# A Nanobody on a PqqD Family Protein: Reading an Interface Change by Change

The surface covered here has a greasy center and an acidic rim. Helices supply most of the oily side chains, the edge of a strand offers backbone for pairing, and several aspartates and glutamates lie around them. The target is a PqqD family protein from Oscillospiraceae, and the binder is a nanobody, a single antibody domain that reaches its target through three loops, CDR1, CDR2 and CDR3. All structures and binding effects described here were computed from models, and none has been tested by experiment.

Target sequence: MKIKDGFLVKKIVDDYLVVPTGDNIVDFAVAVSLNESGAFLWEQLKSDRTKEDLVRALMAEYEAVDNATAEKDVVEFISLLKSHGFLSE

Starting binder sequence: QVQLQESGGGLVQAGGSLRLSCTYSGQTYSIQAMGWFRQAPGKERETVATIRWNSGRTQYADAVKGRFTISRDNAKDTVYLEMNSLKPEDTAVYYCASETGFINGGPYKNWGQGTQVTVSS

Predicted complex (target, then binder):
Amino acid sequence: MKIKDGFLVKKIVDDYLVVPTGDNIVDFAVAVSLNESGAFLWEQLKSDRTKEDLVRALMAEYEAVDNATAEKDVVEFISLLKSHGFLSE
Amino acid sequence: QVQLQESGGGLVQAGGSLRLSCTYSGQTYSIQAMGWFRQAPGKERETVATIRWNSGRTQYADAVKGRFTISRDNAKDTVYLEMNSLKPEDTAVYYCASETGFINGGPYKNWGQGTQVTVSS
């Protein structure tokens, strides 16, 4: 799974704004913002990643997170990206 | 999973002061904000004050501006609500809650059990 082309992420104070570009400007009427850990996972998804790759990345970046918690949070994030139409697949 | 425990409620006379504490534990990487909420008998729960996790920016309900202060002490894993110039209308159960997830503006999902604040005239 991978983020679609045509989105930029801009840091504005303590938020990370997903900005549509090109053809996506017409399709995305509402800006979406991520927190710092959401922006971290977004960056991983600029390349093709599995769920397991994202879980591993999250656990490596944030100490003391267990695998069950990381998996649940990654699944929720993937679901949100799908619902907003950000994933290419 | 973030666990939240409120303390510091009690009975206080109008014009008095009280400090509520919310101790948090567990994994915090997904916390976006924490806040204090209150519910008086027969009324809907309302936002009192919030604090953004990374920036420390605060927001207050109009009814408490200038009287209440939300703050965070990372060394004690605690968020405080300093309540000054208390009024009888501040009487409520006060809840601590956290907004968690990766997209900002999500719902507050983790709640404490509440602490009673009673302000007598």

Numbering runs sequentially along each chain, not by an antibody scheme. In the starting model, the binder's Tyr29 (CDR1) lay against the target's Leu58, Tyr62 and Val65. The binder's Phe102 and Ile103 (CDR3) covered more of the greasy center, including the target's Leu41, Phe77 and Leu80. The binder's Ser55 (CDR2) met the target's Asp14 at the rim. Each trial below was made from the best design so far.

## Trial 1: Glu99 to Arg

The binder's Glu99 sits in CDR3, and in the starting model it had no steady contact with the target. Scoring of Glu99 to Arg against the target placed it, by prediction, far above the starting design, and it became the best design so far. Arg99 made no steady contact either. Elsewhere, the binder's Arg52 gained a salt bridge with the target's Asp15, and the binder's Asn104 now packed against the target's Leu34. A likely reason is charge: the change removed a negative side chain and added a positive one near an acidic surface.

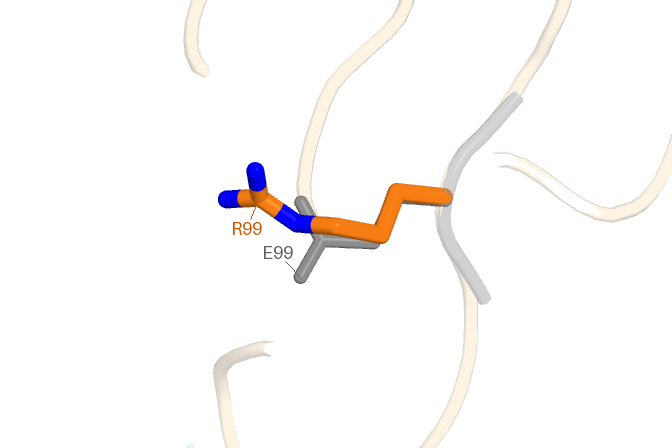
Close-up of Glu99 to Arg, with the old side chain in gray and the new one in orange; no target residue, which would be blue, is close enough to be drawn. Each close-up shows one of several predicted models, with close polar atoms joined by dashes; only those that persist from model to model count as bonds in the text.

## Trial 2: Arg52 to Lys and Phe102 to Ser

In the binder's CDR2, Arg52 held its salt bridge with the target's Asp15. In CDR3, Phe102 paired backbone to backbone with the target's Asn35, while its ring lay against the target's Ser37, Gly38, Leu41, Leu58, Asp73 and Phe77. Two changes were made to the binder together: Arg52 to Lys and Phe102 to Ser. The predicted outcome for binding was a large decline, so the Arg99 design stayed in place. Lys52 formed salt bridges with both Asp14 and Asp15 of the target. Ser102 kept the backbone pairing and gained a hydrogen bond to Ser37, but of the greasy contacts only Phe77 remained. Losing the ring probably mattered, though the pair cannot be separated.

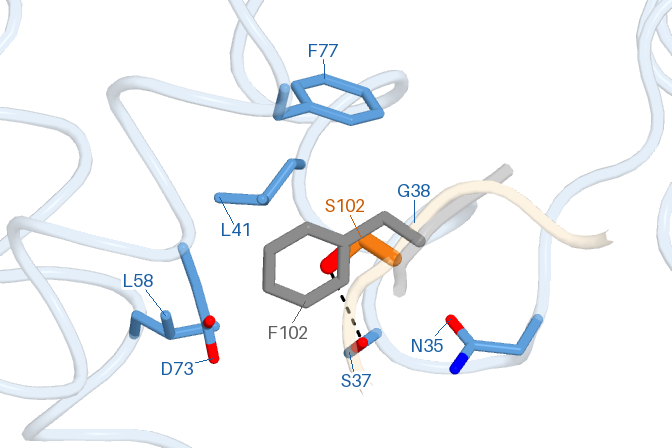
Close-up of Phe102 to Ser, with the target's Asn35, Ser37, Leu41, Leu58 and Phe77 among the residues drawn.

## Trial 3: Arg57 to Gln and Gly101 to Ile

The binder's Arg57 (CDR2) only grazed the target's Val13 and Asp14. Gly101 (CDR3) made a hydrogen bond through its backbone to the target's Asn35. For binding to the target, Arg57 to Gln with Gly101 to Ile was predicted to be strongly harmful, and the pair was not carried forward. The model could not place either new residue reliably, so there are no new contacts to interpret. Isoleucine's bulk may not fit where glycine had no side chain, but the glutamine could have contributed too.

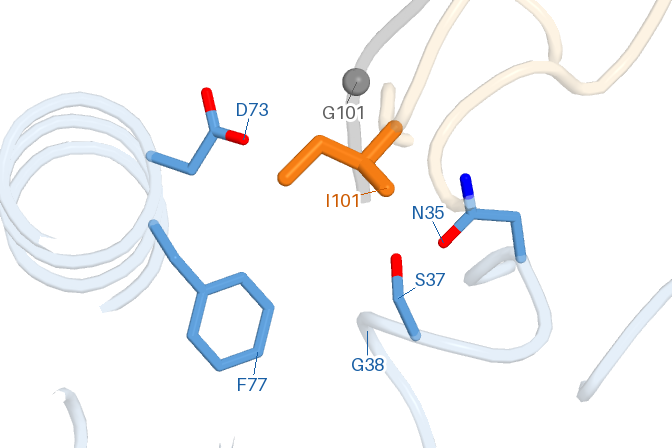
Close-up of Gly101 to Ile, with the target's Asn35, Ser37, Gly38, Asp73 and Phe77 drawn.

## Trial 4: Ser30 to Asn and Asn104 to Lys

The binder's Ser30 (CDR1) brushed the target's Asn35 and Ser37. Asn104 (CDR3) was much busier: it paired with the backbone of the target's Ser33, and its side chain hydrogen-bonded to Asp15, Ser33 and the backbone of Leu34. All told, the variant with Ser30 to Asn and Asn104 to Lys was predicted to bind the target more weakly, and the best design so far was unchanged. Asn30 still made only light contact. Lys104 kept the backbone pairing and gained a salt bridge with Asp15, but lost the side-chain hydrogen bonds to Ser33 and Leu34. These contacts do not clearly explain the decline.

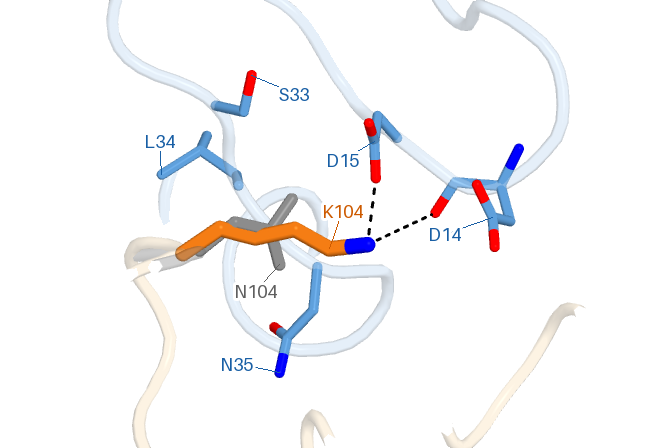
Close-up of Asn104 to Lys, with the target's Asp14, Asp15, Ser33, Leu34 and Asn35 drawn.

## Trial 5: Arg52 to His and Phe102 to Met

The binder's Arg52 again began with its salt bridge to the target's Asp15, and Phe102 with its broad greasy contact and its pairing to Asn35. Our model estimated that Arg52 to His with Phe102 to Met diminished binding, and neither change was kept. His52 packed against the target's Asp14 and made a hydrogen bond to Asp15 in place of the salt bridge. Met102 kept the backbone pairing and most of its neighbors, losing only Asp73. Histidine's weaker positive charge may be part of the reason, but the trial does not divide the blame.

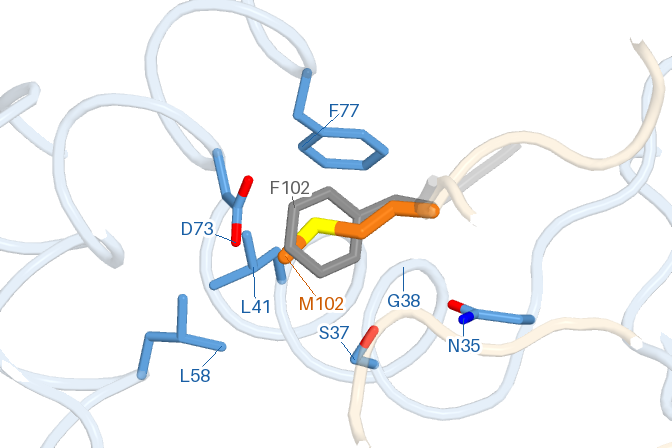
Close-up of Phe102 to Met, with the target's Asn35, Ser37, Leu41, Leu58, Asp73 and Phe77 among the residues drawn.

## Trial 6: Ser55 to Asp

The binder's Ser55 (CDR2) held the target's Asp14 with two hydrogen bonds, one from its backbone and one from its side chain. Predicted affinity for the Ser55 to Asp variant went down sharply, and serine stayed. Asp55 merely grazed Asp14. The binder's neighboring Asn54 gained a hydrogen bond to the backbone of Asp14, while the binder's Gln27 lost one to the backbone of the target's Ala64. Repulsion between two negative side chains is the likely cause.

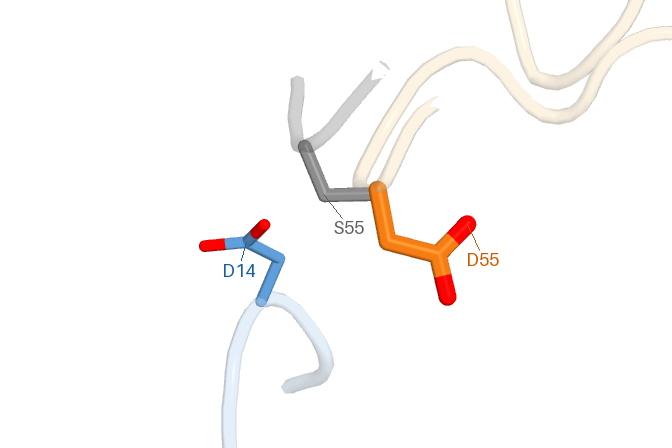
Close-up of Ser55 to Asp, with the target's Asp14 drawn.

## Trial 7: Ile31 to Phe and Ile103 to Ser

The binder's Ile31 (CDR1) barely reached the target's Asn35, whereas Ile103 (CDR3) packed against the target's Phe77 and Leu80. Scoring of Ile31 to Phe with Ile103 to Ser placed the variant, by prediction, far below the best design so far, which therefore stood. Phe31 still only brushed Asn35. Ser103 kept Leu80 but lost Phe77. A small polar side chain probably suits this oily spot poorly, although Phe31 cannot be cleared of blame.

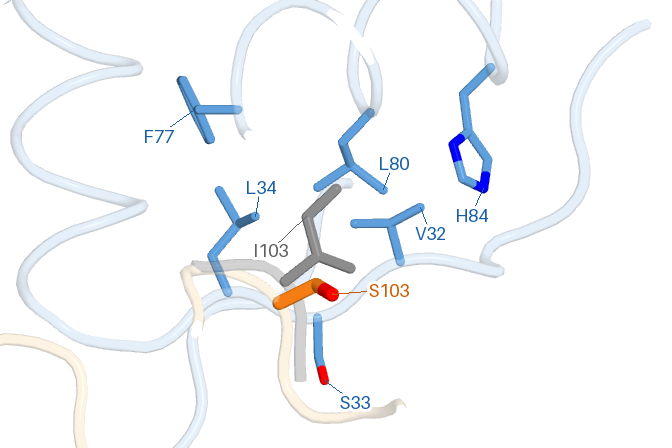
Close-up of Ile103 to Ser, with the target's Val32, Leu34, Phe77, Leu80 and His84 among the residues drawn.

## Trial 8: Tyr29 to Trp and Asn54 to Pro

The binder's Tyr29 (CDR1) packed against the target's Leu58, Tyr62, Val65 and Asp73, with hydrogen bonds from its backbone to Ser37 and from its side chain to Asp73. Asn54 (CDR2) only skimmed the target's Asp14 and Glu36. Two changes were made to the binder: Tyr29 to Trp and Asn54 to Pro. The predicted outcome for binding was a plain improvement, and both were carried forward. Trp29 kept both hydrogen bonds, added a backbone one to Asn35, and reached Ala64, Thr69 and Ala70. Pro54 packed against Asp14. Tryptophan's larger aromatic surface is a plausible reason, but proline may share the credit.

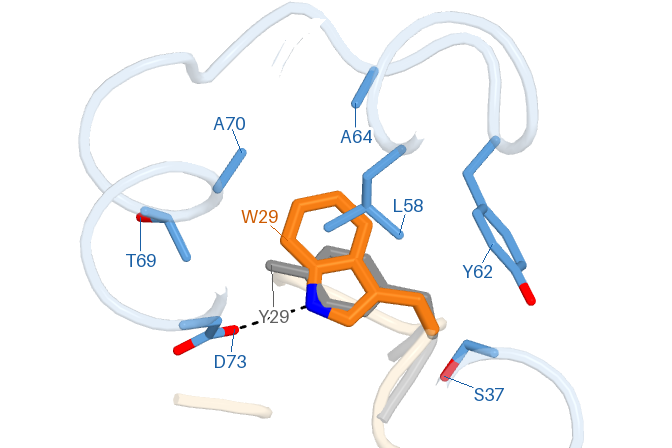
Close-up of Tyr29 to Trp, with the target's Leu58, Tyr62, Ala64, Thr69, Ala70 and Asp73 among the residues drawn.

## Trial 9: Gln27 to Asn and Ser30 to Lys

Both residues lie in the binder's CDR1. Gln27 packed against the target's Thr69, and Ser30 lightly touched Asn35 and Ser37. For binding to the target, Gln27 to Asn with Ser30 to Lys was predicted to be beneficial, by a plain margin, and the pair joined the best design so far. Asn27 kept Thr69 and gained a hydrogen bond to the target's Asp73. Lys30 formed salt bridges with Asp73 and Glu76. Placing a positive charge beside two acids likely helped, though the two changes were never tested apart.

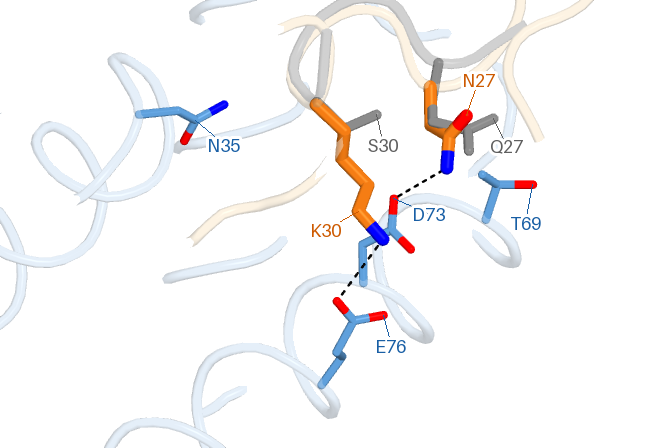
Close-up of Ser30 to Lys and Gln27 to Asn, with the target's Asn35, Thr69, Asp73 and Glu76 drawn.

## Trial 10: Arg52 to His and Ser55 to Asn

The binder's Arg52 now packed against the target's Asp14 and held its salt bridge with Asp15. Ser55 kept its two hydrogen bonds to Asp14. All told, the variant with Arg52 to His and Ser55 to Asn was predicted to bind the target much more weakly, and it was set aside. His52 only skimmed Asp14 and lost Asp15. Asn55 retained a side-chain hydrogen bond to Asp14 but not the backbone one. The lost salt bridge offers a plausible reason, shared with the change at 55.

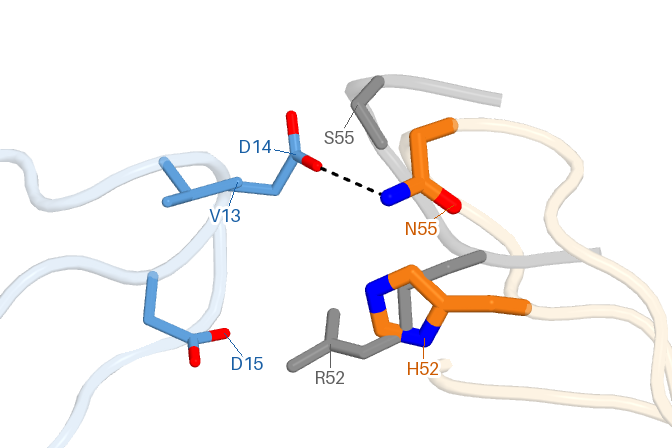
Close-up of Ser55 to Asn and Arg52 to His, with the target's Val13, Asp14 and Asp15 drawn.

## Trial 11: Trp29 to Phe

The binder's Trp29 packed against the target's Leu58, Tyr62, Ala64, Thr69, Ala70 and Asp73, and its side chain hydrogen-bonded to Asp73. Our model estimated that Trp29 to Phe diminished binding, so tryptophan stayed. Phe29 kept the backbone hydrogen bonds to Asn35 and Ser37, but lost the one to Asp73 and its contact with Ala64, Thr69 and Ala70. Phenylalanine is smaller, and its side chain cannot form an ordinary hydrogen bond, which fits the decline.

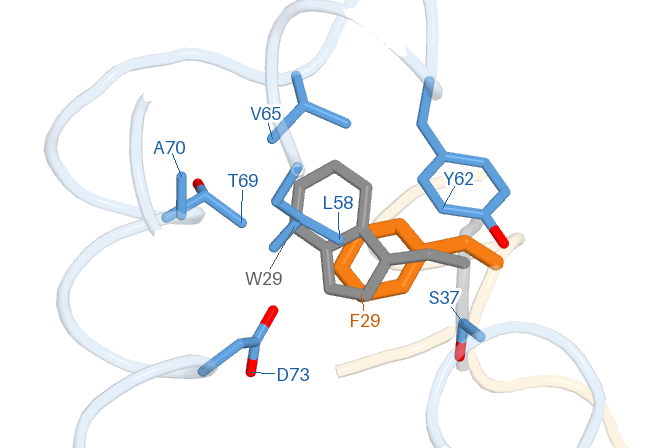
Close-up of Trp29 to Phe, with the target's Leu58, Tyr62, Val65, Thr69, Ala70 and Asp73 among the residues drawn.

## Trial 12: Pro54 to Tyr

The binder's Pro54 packed against the target's Asp14 and Glu36. Predicted affinity for the Pro54 to Tyr variant went down by a large margin, and proline was retained. Tyr54 kept Glu36 but lost Asp14. Nearby, the binder's Ser55 lost its backbone hydrogen bond to Asp14, and in CDR1 the binder's Asn27 lost its bond to Asp73. The bulkier side chain may have disturbed its neighbors.

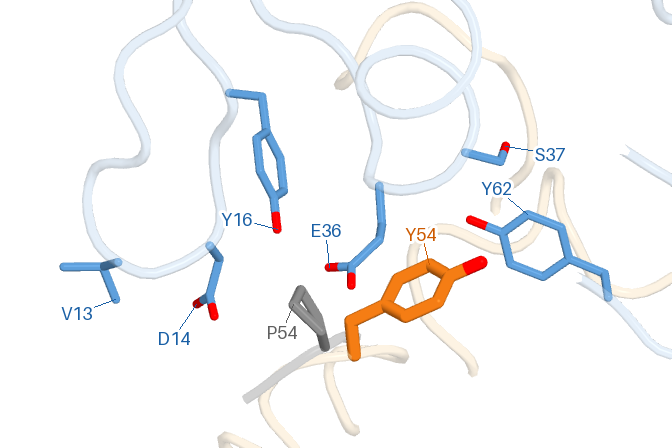
Close-up of Pro54 to Tyr, with the target's Val13, Asp14, Tyr16, Glu36, Ser37 and Tyr62 drawn.

## Trial 13: Phe102 to Gly

The binder's Phe102 paired with the backbone of the target's Asn35 and packed against Ser37, Leu41, Asp73, Phe77 and Leu80. Scoring of Phe102 to Gly against the target placed it, by prediction, far below the best design so far, which was kept. The model gave no dependable position for Gly102. With no side chain, glycine cannot fill the greasy center, a likely reason now seen without a second change.

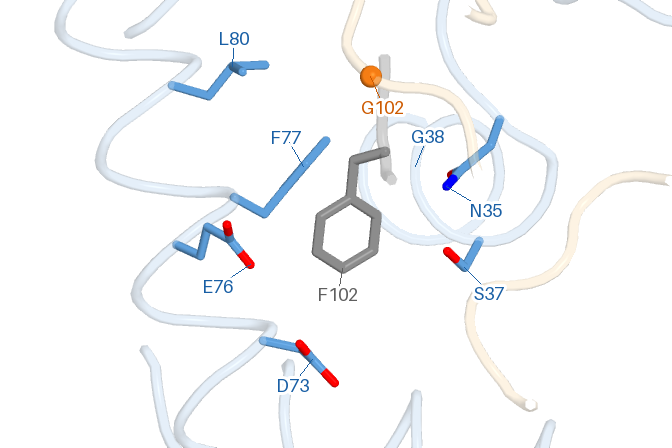
Close-up of Phe102 to Gly, with the target's Asn35, Ser37, Asp73, Phe77 and Leu80 among the residues drawn.

## Trial 14: Pro54 to Phe and Phe102 to Ala

The binder's Pro54 and Phe102 started from the contacts just described. Two changes were made to the binder: Pro54 to Phe and Phe102 to Ala. The predicted outcome for binding was a large decline, and the earlier design remained. Neither new residue could be placed with confidence. Alanine is probably too small to replace the ring, but Phe54 may also have done harm.

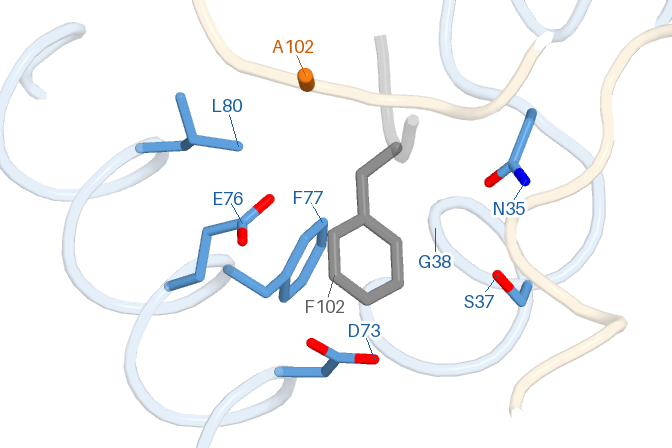
Close-up of Phe102 to Ala, with the variant laid onto the earlier design's pose and the target's Asn35, Ser37, Asp73, Phe77 and Leu80 among the residues drawn.

## Trial 15: Pro54 to Gly and Gly101 to Asp

The binder's Pro54 packed against the target's Asp14 and Glu36, and Gly101 made its backbone hydrogen bond to Asn35. For binding to the target, Pro54 to Gly with Gly101 to Asp was predicted to be strongly harmful, and the pair was dropped. Gly54 barely met Asp14. Asp101 kept the backbone bond but brought a negative charge close to the target's Glu76. That repulsion is a likely contributor, alongside the loss of proline's contacts.

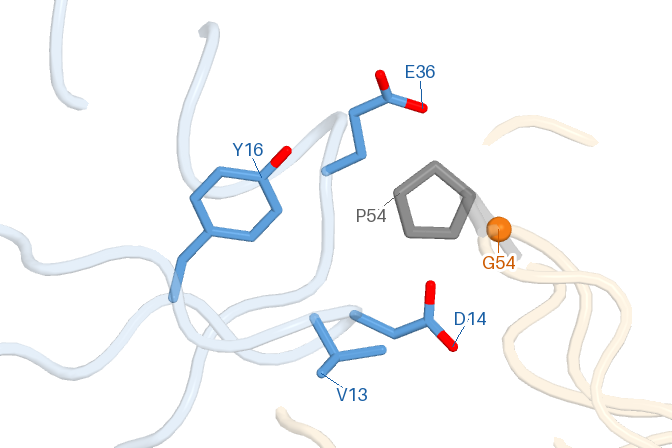
Close-up of Pro54 to Gly, with the target's Val13, Asp14, Tyr16 and Glu36 drawn.

## Trial 16: Trp29 to Phe and Gly101 to His

The binder's Trp29 and Gly101 again began with their usual contacts: the broad aromatic packing and the backbone bond to the target's Asn35. All told, the variant with Trp29 to Phe and Gly101 to His was predicted to bind the target much more weakly, and it was not adopted. Phe29 lost its side-chain bond to Asp73. His101 kept the bond to Asn35 and packed against the target's Leu80. Trp29 to Phe alone had brought a smaller predicted drop, so His101 probably added harm, which its contacts do not explain.

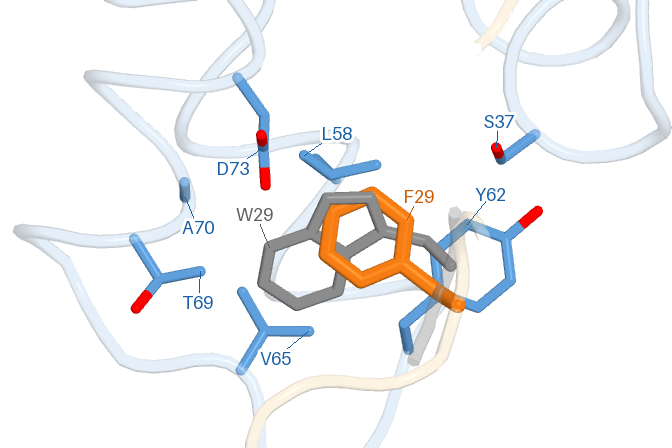
Close-up of Trp29 to Phe, made here alongside Gly101 to His, with the target's Leu58, Tyr62, Val65, Thr69, Ala70 and Asp73 among the residues drawn.

## Trial 17: Gly101 to Phe and Phe102 to Leu

The binder's Gly101 bonded to the target's Asn35 through its backbone, and Phe102 filled the greasy center beside it. Our model estimated that Gly101 to Phe with Phe102 to Leu greatly diminished binding, and both original residues stayed. Neither replacement had a trustworthy position. Bulk at 101 and a missing aromatic ring at 102 are both plausible causes.

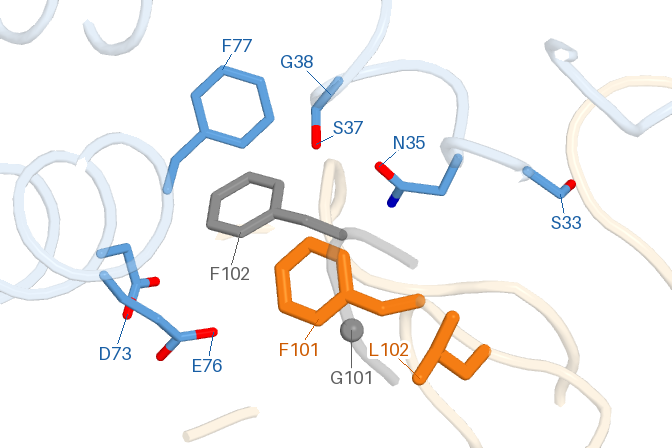
Close-up of Phe102 to Leu and Gly101 to Phe, with the variant laid onto the earlier design's pose and the target's Ser33, Asn35, Ser37, Asp73 and Phe77 among the residues drawn.

## Trial 18: Ile31 to Met and Phe102 to Tyr

The binder's Ile31 just touched the target's Asn35, while Phe102 kept its pairing and packing. Predicted affinity for the variant with Ile31 to Met and Phe102 to Tyr went down, and it did not replace the best design so far. Tyr102 kept every contact and added Gly38. Elsewhere, the binder's Asn27 lost its hydrogen bond to Asp73, and Trp29 lost Ala64 and Ala70. Tyrosine's added polarity may suit the oily center less well, but the contacts at 102 do not show why.

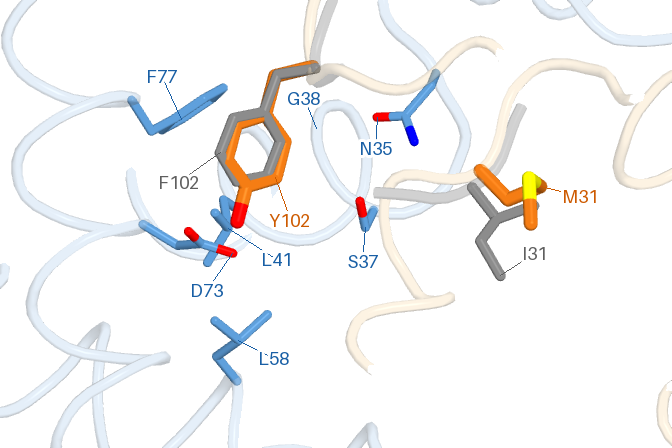
Close-up of Phe102 to Tyr and Ile31 to Met, with the target's Asn35, Ser37, Gly38, Leu41, Leu58, Asp73 and Phe77 drawn.

## The best design overall

The best design was the one reached in Trial 9. It carries Gln27 to Asn, Tyr29 to Trp, Ser30 to Lys, Asn54 to Pro and Glu99 to Arg, and it was predicted to bind far better than the starting design.

Final binder sequence: QVQLQESGGGLVQAGGSLRLSCTYSGNTWKIQAMGWFRQAPGKERETVATIRWPSGRTQYADAVKGRFTISRDNAKDTVYLEMNSLKPEDTAVYYCASRTGFINGGPYKNWGQGTQVTVSS

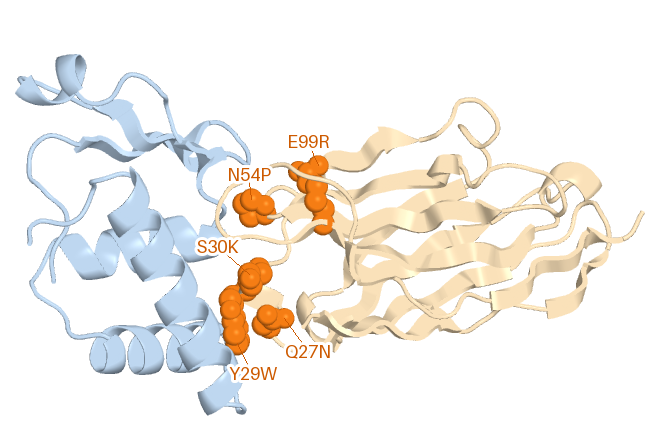
The whole final complex, with the target in pale blue, the binder in pale orange, and the side chains that differ from the start shown as orange spheres.

## What this target wants from a binder

The predictions favor a large aromatic side chain at the two greasy anchor points. At binder position 102, phenylalanine outranked every replacement tried: serine, methionine, glycine, alanine, leucine and tyrosine. Only glycine was tested alone. At 29, tryptophan was favored over phenylalanine in a direct test, while its gain over tyrosine came together with Pro54. Ile103 appears to suit its oily spot, though serine there was tried only with a second change.

Around that center, the predictions favor positive or neutral polar groups facing the target's acids. Arg52 outdid lysine and histidine, always in paired trials. Lys30 arrived with Asn27, so they share the credit. Arg99 helped without touching the target. Ser55 should stay small and uncharged: aspartate was clearly disfavored, and asparagine fared badly in a pair. Asn104 was preferred to lysine, again in a pair, so added positive charge is no guarantee of a gain.

Two positions seem to call for restraint. Gly101 was better left alone, since isoleucine, aspartate, histidine and phenylalanine all accompanied large predicted losses, though never by themselves. Pro54 was favored over tyrosine directly, and over phenylalanine and glycine in pairs. Above all, the predictions advise against new negative charge near the target's acids, and against shrinking the aromatic side chains that fill its greasy center.